The target is the SMc04008-like domain-containing protein, with the sequence: MDDQTRLELEAAAFRTLRAHLMEKRADVQNIDMMNLAGFCRNCLSRWVQEAANARGIEMSKEDAREMFYGMPYDDWKAQNQTEASADQQAAFTKSFAENVGPKD

The starting binder is a nanobody, numbered sequentially along its chain: QVQLVESGGGLVQPRGSLRLSCAASGFDISRYGMSWYRQAPGKEREMVSTIFVSTGSTNYSDSVKGRFTISRDNAKNTVYLHMNSLKPEDTAVYYCNALGLLSLPWGQGTQVTVSS

The two are predicted to dock like this:
């Protein structure tokens, strides 16, 4: 296998990984990925940016995130955060029970 | 139905110029980064240029840097590729697409042929 073919295979695998994270499993939160595997979508975008910089291509953090997410990151975050996480909801429920209302 | 229609291709002499258009319908290009790609016979489709929403910046492959300019007109929901100093190696079918719409079907493309 020559070097060009190997690079093309690696790029194809990365495109599949990106599509999986952004389409099939868009429900998975970045914090959960970080806690499980030590990286998330933002890490992947940073690795693209770092590879670009190593090749002399200037790429901002915002543009690298847009390349990975397909839109500005803040817009993606807003579309994919609809309500508090289960942990945040549990924390709210516990706080409400402790500070405001009666318990059973 | 999301659709992209590329146009503006044709036969041109070396060092000539063309302007390609990519008219989008069914989605708002102002919300997505947009890219031009090209595919020569027997080769994989390659990215040529990207225009980002986040910063408004543009990016170009080394082979076209300094010769091609990507732009967009959000009011017309259209992306352009201005190609100058054309070379025979620029001969390809040119496609546009959105960065974040991974399931977006490719258009038919527009053929650019630079005579040798």
């Amino acid at each position: 296998m020559d070097d060009q073919t190997r690079l093309e295979l690696e790029a194809a695998a990365f495109r599949t990984l990106r599509a999986h994270l952004m389409e099939k499993r868009a429900d998975v939160q970045n914090i959960d990925m970080m806690n499980l595997a030590g990286f998330c979508r933002n890490c992947l975008s940073r690795w693209v940016q770092e590879a670009a910089n190593a090749r002399g291509i200037e790429m901002s953090k915002e543009d690298a995130r847009e390349m990975f997410y397909g839109m500005p990151y803040d817009d993606w975050k807003a579309q994919n955060q609809t309500e508090a996480s289960a942990d945040q909801q549990a924390a709210f429920t516990k706080s409400f029970a402790e500070n405001v209302g009666p318990k059973d | 139905q999301v659709q992209l229609v590329e146009s503006g291709g044709g036969l041109v002499q070396p060092r000539g110029s063309l302007r390609l258009s990519c008219a989008a319908s069914g989605f708002d290009i102002s919300r997505y980064g947009m890219s031009w790609y090209r595919q020569a016979p027997g080769k994989e489709r390659e990215m040529v240029s990207t225009i980002f929403v986040s910063t408004g910046s543009t990016n170009y492959s080394d082979s076209v840097k300094g010769r091609f300019t990507i732009s967009r007109d959000n009011a017309k929901n259209t992306v352009y590729l201005h190609m100058n100093s054309l070379k025979p190696e620029d001969t390809a079918v040119y496609y546009c697409n959105a960065l974040g719409l991974l399931s977006l079907p490719w258009g038919q493309g527009t053929q650019v042929t630079v005579s040798s």

Every structure and binding outcome described here comes from prediction, and none has been measured.

## Variant 1: Y32T/G33I

Y32T/G33I alters the binder's CDR1, where Tyr32 grazes target Glu66, Gly70 and Met71 and the Gly33 backbone hydrogen-bonds to Glu66. The variant is predicted to bind far worse than the starting design, which remains the reference. Its placement on the target is uncertain. Isoleucine may crowd the backbone bond, although its effect cannot be separated from the loss of tyrosine.

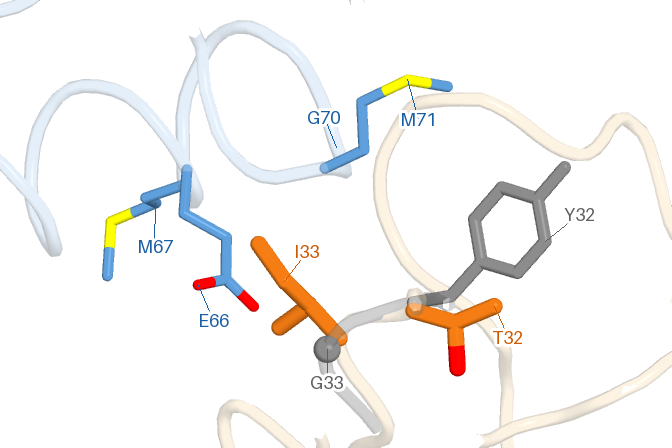
Y32T/G33I is overlaid on the reference pose, with old side chains in gray, new ones in orange and target Glu66, Met67, Gly70 and Met71 in blue. In every panel, a dashed line is a polar contact in that particular model; a bond that most other predictions lack is treated as absent in the text.

## Variant 2: G33D/I51P

G33D/I51P replaces the same glycine together with the binder's Ile51, a CDR2 residue without consistent target contact. The pair is expected to reduce affinity sharply, and no reliable complex emerges. Aspartate would bring negative charge close to target Glu66, while proline could distort the strand leading into CDR2.

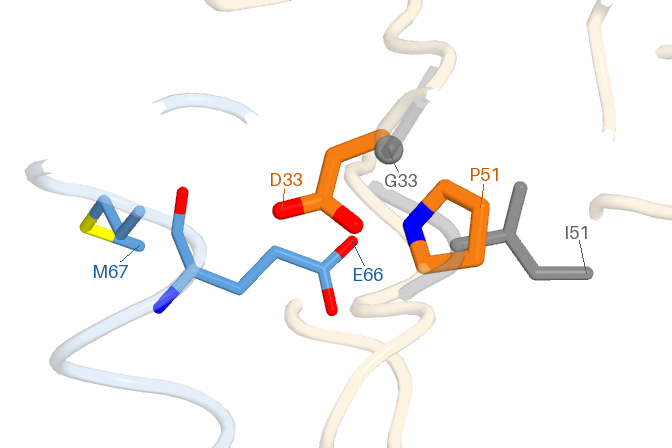
G33D/I51P is laid onto the reference pose beside target Glu66 and Met67.

## Variant 3: G33N/V53F

G33N/V53F changes two binder residues whose backbones bond to target Glu66; Val53, in CDR2, also rests against target Pro72. This variant is predicted to bind much worse, and its contacts cannot be assigned. Either larger side chain might prevent the loops from closing around the glutamate.

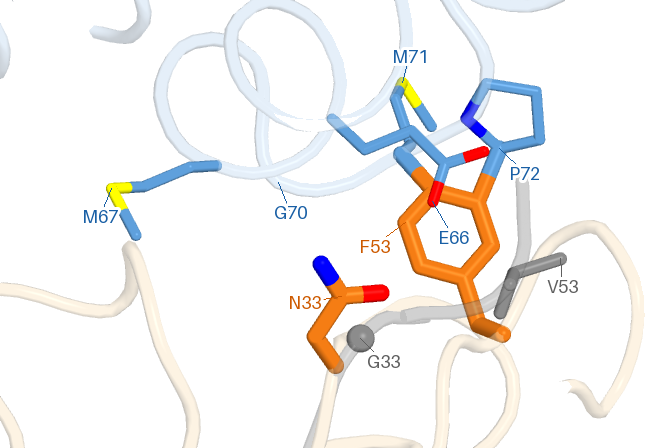
G33N/V53F is shown with target Glu66, Gly70 and Pro72.

## Variant 4: F52H/S57N

In the binder's CDR2, F52H/S57N replaces Phe52, which lies across target Asp63, Glu66 and Met67, and Ser57, which hydrogen-bonds to Asp63. A large reduction in affinity is expected, with no dependable binding geometry. The smaller, more polar histidine may cover this helical surface poorly, and asparagine may not reproduce the serine bond.

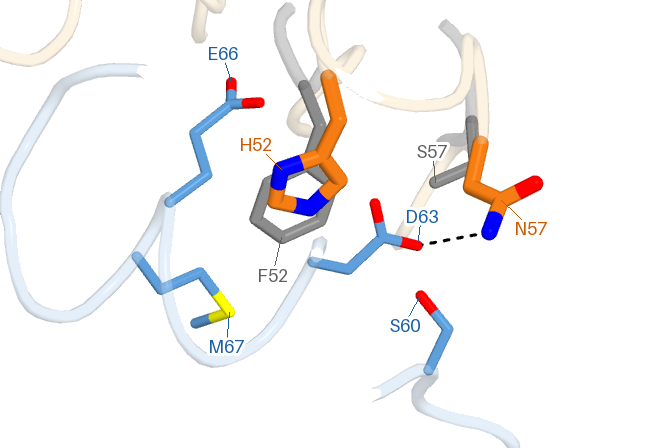
F52H/S57N appears beside target Asp63, Glu66 and Met67.

## Variant 5: D28P/L102Y

D28P/L102Y changes the binder's Asp28, which has no regular target partner, and Leu102 in CDR3, which touches target Glu23. The variant is predicted to bind about as well as the reference and is not kept. Tyr102 contacts target Arg18, Met22 and Glu23, bonds through its backbone to Glu23, and forms a hydrogen bond with the Phe68 backbone. These added contacts leave the lack of improvement unexplained.

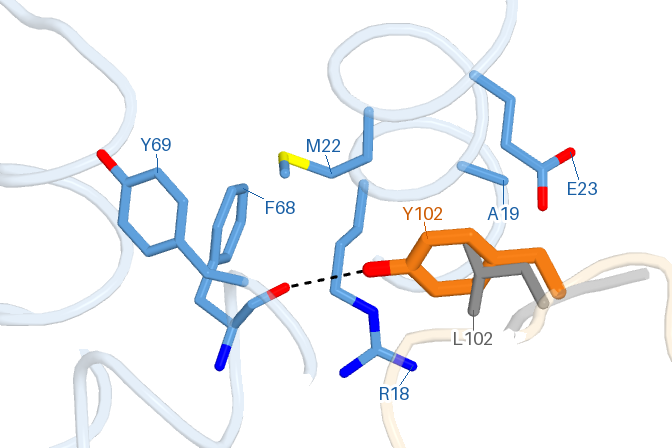
L102Y is drawn among target Arg18, Met22, Glu23 and Phe68.

## Variant 6: F52I/S57L

F52I/S57L puts aliphatic side chains in place of the binder's ring over target Asp63, Glu66 and Met67 and its hydroxyl bonded to Asp63. The changes are expected to reduce affinity greatly. No trustworthy pose is available, but leucine cannot make the serine's side-chain bond, and isoleucine lacks the flat face that probably suits this helix.

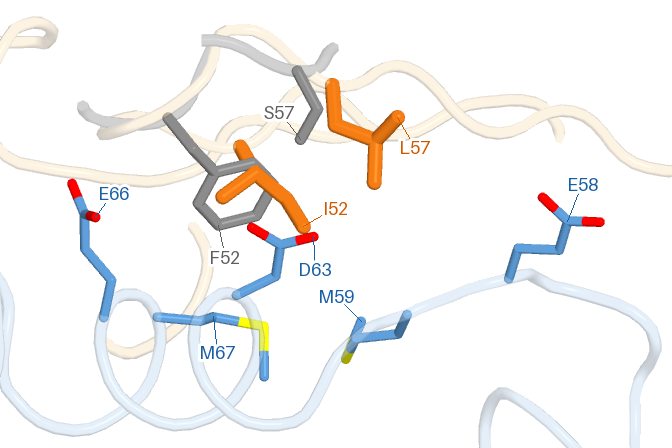
F52I/S57L is shown near target Met59, Asp63, Glu66 and Met67.

## Variant 7: F52W/L99Y

F52W/L99Y enlarges the binder's Phe52, on the same target helix, and Leu99, a CDR3 residue touching target Gly70. The variant is predicted to bind far worse and has no well-defined position. Tryptophan may be too large for the site despite being aromatic, though the tyrosine could also contribute.

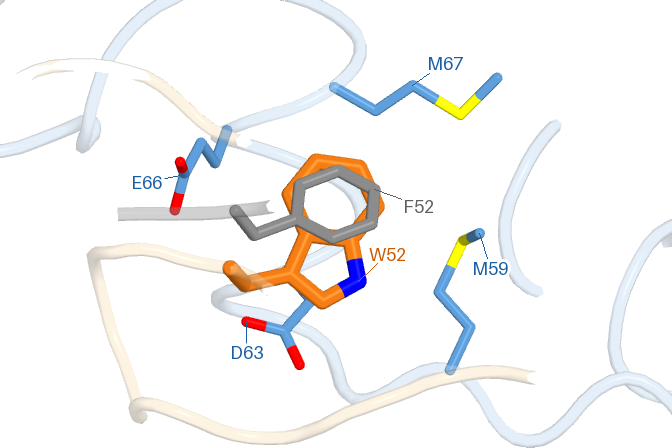
F52W is seen against target Met59, Asp63, Glu66 and Met67.

## Variant 8: S54N/L102I

S54N/L102I replaces the binder's Ser54, which touches target Glu62 and bonds to Glu66 through both backbone and hydroxyl, and its Leu102, which meets target Glu23. The pair is expected to reduce affinity, and the new contacts are uncertain. A short serine may be especially suited to holding one carboxylate in two ways, but branching at position 102 could matter too.

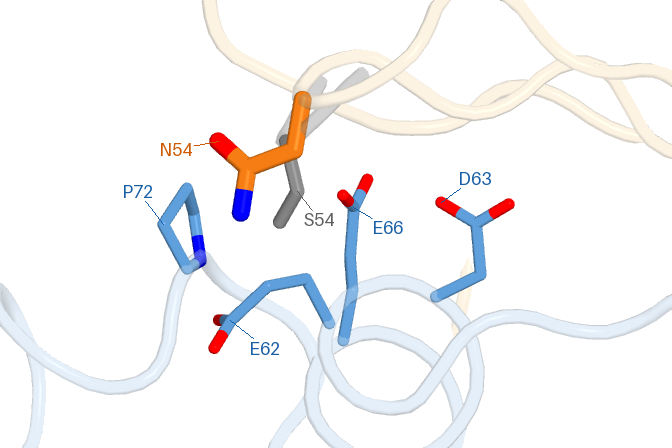
S54N is drawn with target Glu62, Asp63 and Glu66.

## Variant 9: G33Y/V53Y

G33Y/V53Y places tyrosines at two binder positions whose backbones engage target Glu66, removing the valine beside target Pro72. The variant is predicted to bind much worse. It cannot be placed reliably, plausibly because two large rings obstruct the close approach that backbone hydrogen bonds require.

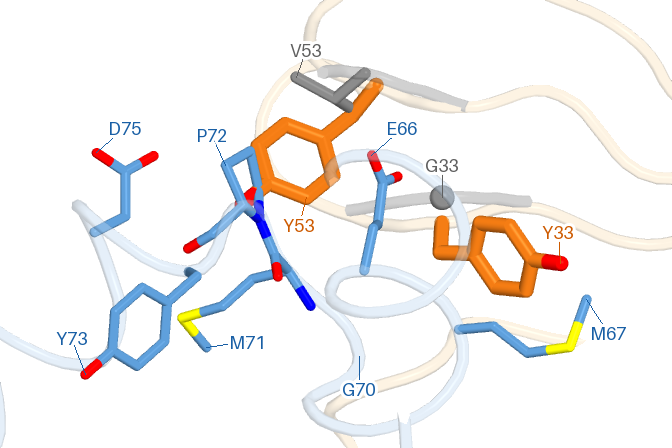
G33Y/V53Y is superimposed on the reference pose near target Glu66, Gly70 and Pro72.

## Variant 10: I51D/G100M

I51D/G100M changes the binder's Ile51, which lacks a steady contact, and Gly100, whose backbone bonds to that of target Gly70. The variant is predicted to bind better and becomes the reference. Met100 gives up that bond and lies against target Arg18, while Asp51 only brushes Glu66. The long methionine may help by reaching a second target helix, although neither change is tested alone.

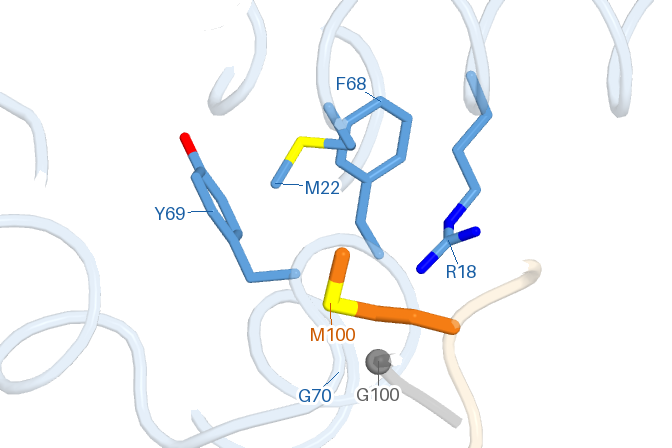
G100M is shown with target Arg18, Met22, Tyr69 and Gly70.

## Variant 11: D51T/L99Y

D51T/L99Y alters the binder's Asp51, marginally in contact with target Glu66, and Leu99, which now sits against Glu66 and Met67. These changes are expected to reduce affinity and are discarded. Both new residues retain the old contacts, and binder Leu101 gains others with target Arg18, Met22 and Tyr69. The contacts therefore do not account for the decline.

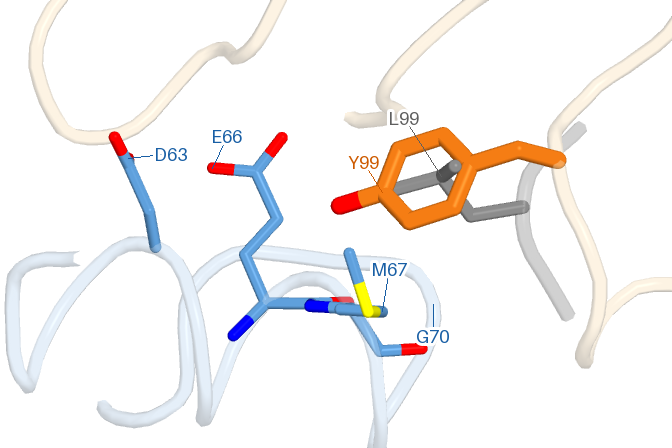
L99Y appears alongside target Glu66, Met67 and Gly70.

## Variant 12: G33V/M100N

G33V/M100N replaces the binder's Gly33, bonded through its backbone to target Glu66, and Met100, which leans on Arg18. The pair is expected to enhance affinity, and both changes enter the reference. Val33 fits against target Glu66 and Gly70 and forms a main-chain bond with Gly70. Asn100 stays against Arg18 and hydrogen-bonds to it and to the target's Met67 backbone.

Position 33 can thus accept a side chain, and the gain may combine compact packing there with polar anchoring at position 100. The earlier, very similar isoleucine had a different partner change and background, so size alone need not explain the contrast.

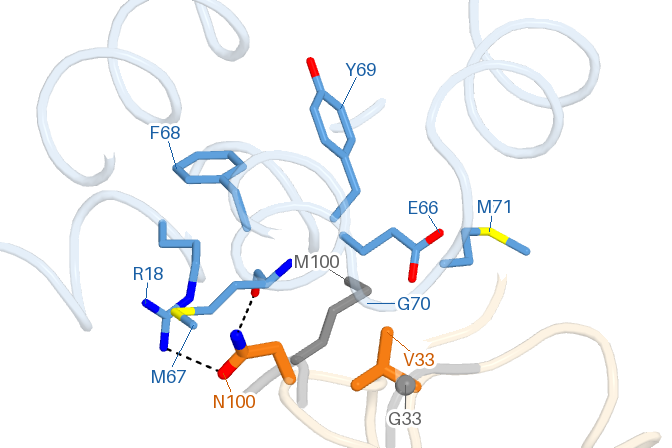
G33V/M100N is shown among target Arg18, Glu66, Met67 and Gly70.

## Variant 13: Y32W/V53I

Y32W/V53I enlarges the binder's Tyr32, now against target Met71, and Val53, which engages Glu66 and Pro72. Predicted affinity is essentially unchanged, so the reference stands. Trp32 covers target Gly70 and Met71, and Ile53 preserves the valine's contacts. Target Glu23 gains hydrogen bonds from binder Ser103 but loses contact with Leu102. Both substitutions appear to be tolerated, perhaps because they conserve side-chain character.

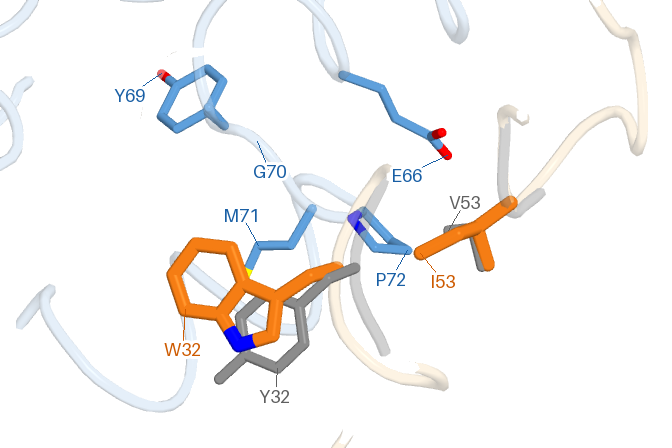
Y32W/V53I is drawn beside target Glu66, Gly70, Met71 and Pro72.

## Variant 14: V33H/S54Y

V33H/S54Y replaces the binder's Val33, set against target Glu66 and Gly70, and Ser54, hydrogen-bonded to Glu66. The variant is predicted to bind far worse, with no credible arrangement of the complex. Rings at these positions probably crowd the glutamate, and tyrosine cannot put its hydroxyl where serine does.

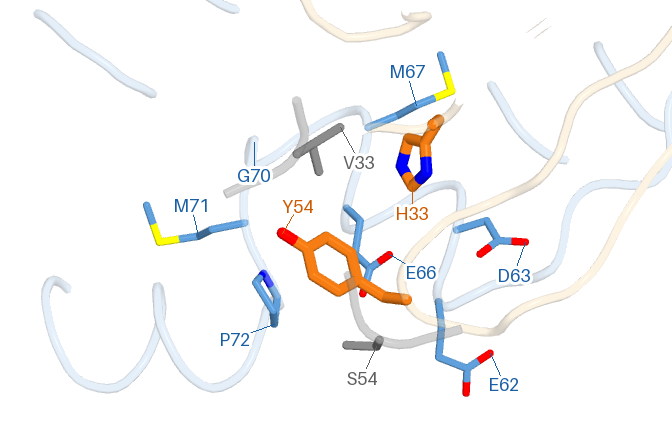
V33H/S54Y is shown around target Glu62, Glu66 and Gly70.

## Variant 15: V53T/L99E

V53T/L99E introduces polarity at binder Val53, beside target Pro72, and Leu99, beside target Met67. The changes are expected to reduce affinity severely, and the pose is unresolved. Threonine nearly matches valine in shape, so lost nonpolar contact is a plausible cause, as is placing glutamate near an already acidic helix.

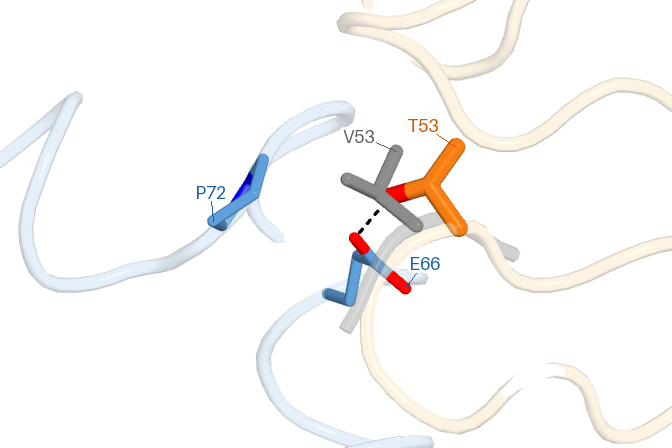
V53T is seen with target Glu66 and Pro72.

## Variant 16: F52N/S57A

F52N/S57A removes the binder's phenyl ring from target Asp63, Glu66 and Met67, along with the serine hydroxyl bonded to Asp63. This variant is predicted to bind much worse. Its contacts cannot be established, but it presumably sacrifices both packing and hydrogen bonding along the helix.

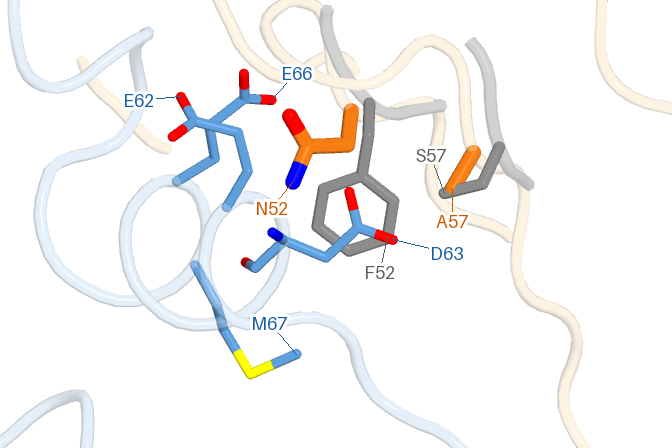
F52N/S57A is overlaid on the reference pose by target Asp63, Glu66 and Met67.

## Variant 17: R31Y/F52N

R31Y/F52N pairs the same phenylalanine replacement with a change at binder Arg31, which skims target Gly70, Met71, Pro72 and Gln79. Affinity is expected to fall steeply, and the binder has no secure placement. Keeping Ser57 does not rescue this variant, which points toward loss of Phe52 as the shared cause without isolating it.

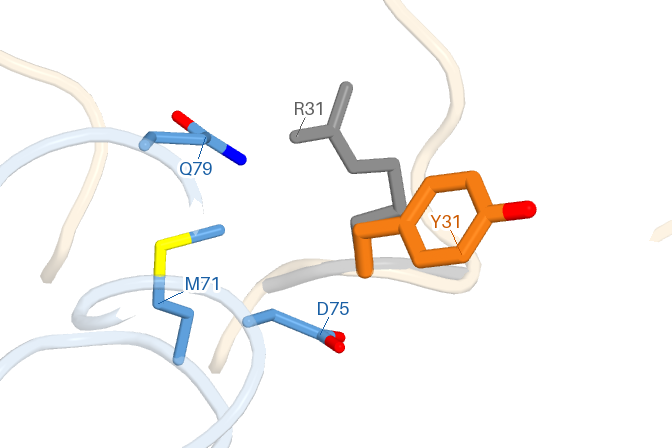
R31Y is laid onto the reference pose near target Met71, Asp75 and Gln79.

## Variant 18: Y32P/L102Y

Y32P/L102Y replaces the binder's Tyr32, against target Met71, and Leu102, against Glu23. The variant is predicted to bind better and is adopted as the reference. Tyr102 nestles among target Arg18, Ala19, Met22, Glu23 and Tyr69 and hydrogen-bonds to the Tyr69 backbone, whereas Pro32 only grazes Gly70 and Met71.

Elsewhere, binder Arg31 gains a salt bridge with target Asp75, and the Leu99 backbone bonds to Arg18. Binder Asn100 loses its packing against Arg18 and its bond to Met67, and framework Glu44 approaches the like-charged target Glu8. Since L102Y brings no gain alongside D28P, its value may depend on Pro32 or on the changes adopted in between.

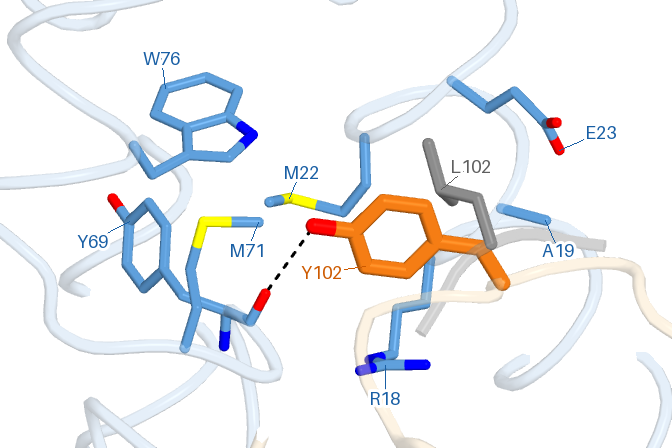
L102Y is shown among target Arg18, Ala19, Met22, Glu23 and Tyr69, with the earlier binder laid onto the variant's pose.

## Variant 19: D51I/Y102G

D51I/Y102G restores isoleucine at binder position 51, where aspartate now has no regular contact, and removes the tyrosine lying between target Tyr69 and the Arg18 helix. The pair is expected to reduce affinity greatly and is rejected. Ile51 makes no steady contact, and Gly102 offers only a backbone bond to target Glu23. Binder Asn100 recovers contacts with Arg18 and Met67, while Leu99 loses its Arg18 bond and Thr55 its contact with target Glu62. The missing ring is the likeliest cause, though position 51 could act indirectly.

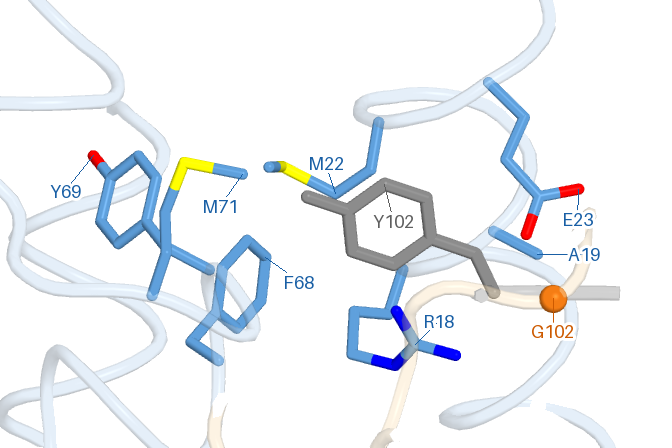
Y102G is drawn with target Arg18, Met22, Glu23 and Tyr69.

## What the predictions favor

The best design is variant 18, which carries Y32P/G33V/I51D/G100N/L102Y and is predicted to bind far better than the starting nanobody, with a confidently modelled interface. Its sequence is: QVQLVESGGGLVQPRGSLRLSCAASGFDISRPVMSWYRQAPGKEREMVSTDFVSTGSTNYSDSVKGRFTISRDNAKNTVYLHMNSLKPEDTAVYYCNALNLYSLPWGQGTQVTVSS

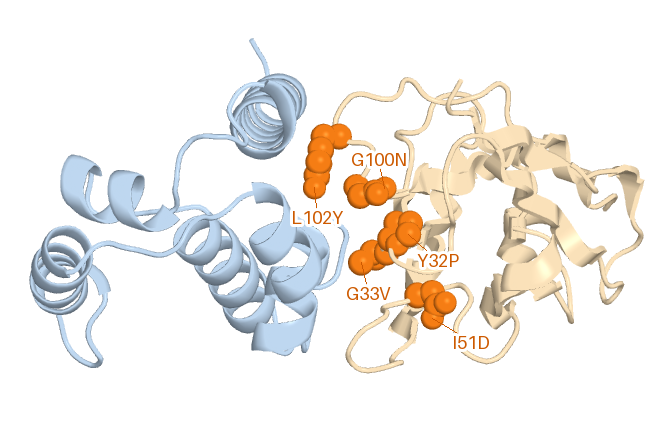
The final complex shows the target in pale blue and the binder in pale orange, with side chains that differ from the start as orange spheres.

The predictions favor preserving the CDR2 residues that meet the target's acidic helix around Asp63 and Glu66. This means phenylalanine at binder position 52, valine or isoleucine at 53 beside target Pro72, and small hydroxyl side chains at 54, 55 and 57 to bond with the carboxylates. In CDR1, they favor a compact valine at 33 against target Glu66 and Gly70, with Arg31 supplying a positive charge opposite target Asp75.

In CDR3, the preferred combination is nonpolar Leu99 against target Met67, a small polar asparagine at 100, and Tyr102, which spans the target's Arg18 helix and Tyr69 with both packing and a hydrogen bond.

The predictions disfavor replacing Phe52, putting rings at 33, 53 or 54, placing acidic residues at 33 or 99, exchanging Leu99 for tyrosine, and stripping the side chain from 102. Because every variant carries two changes, these preferences are best supported in the combinations described, and extra contacts alone do not ensure better predicted binding.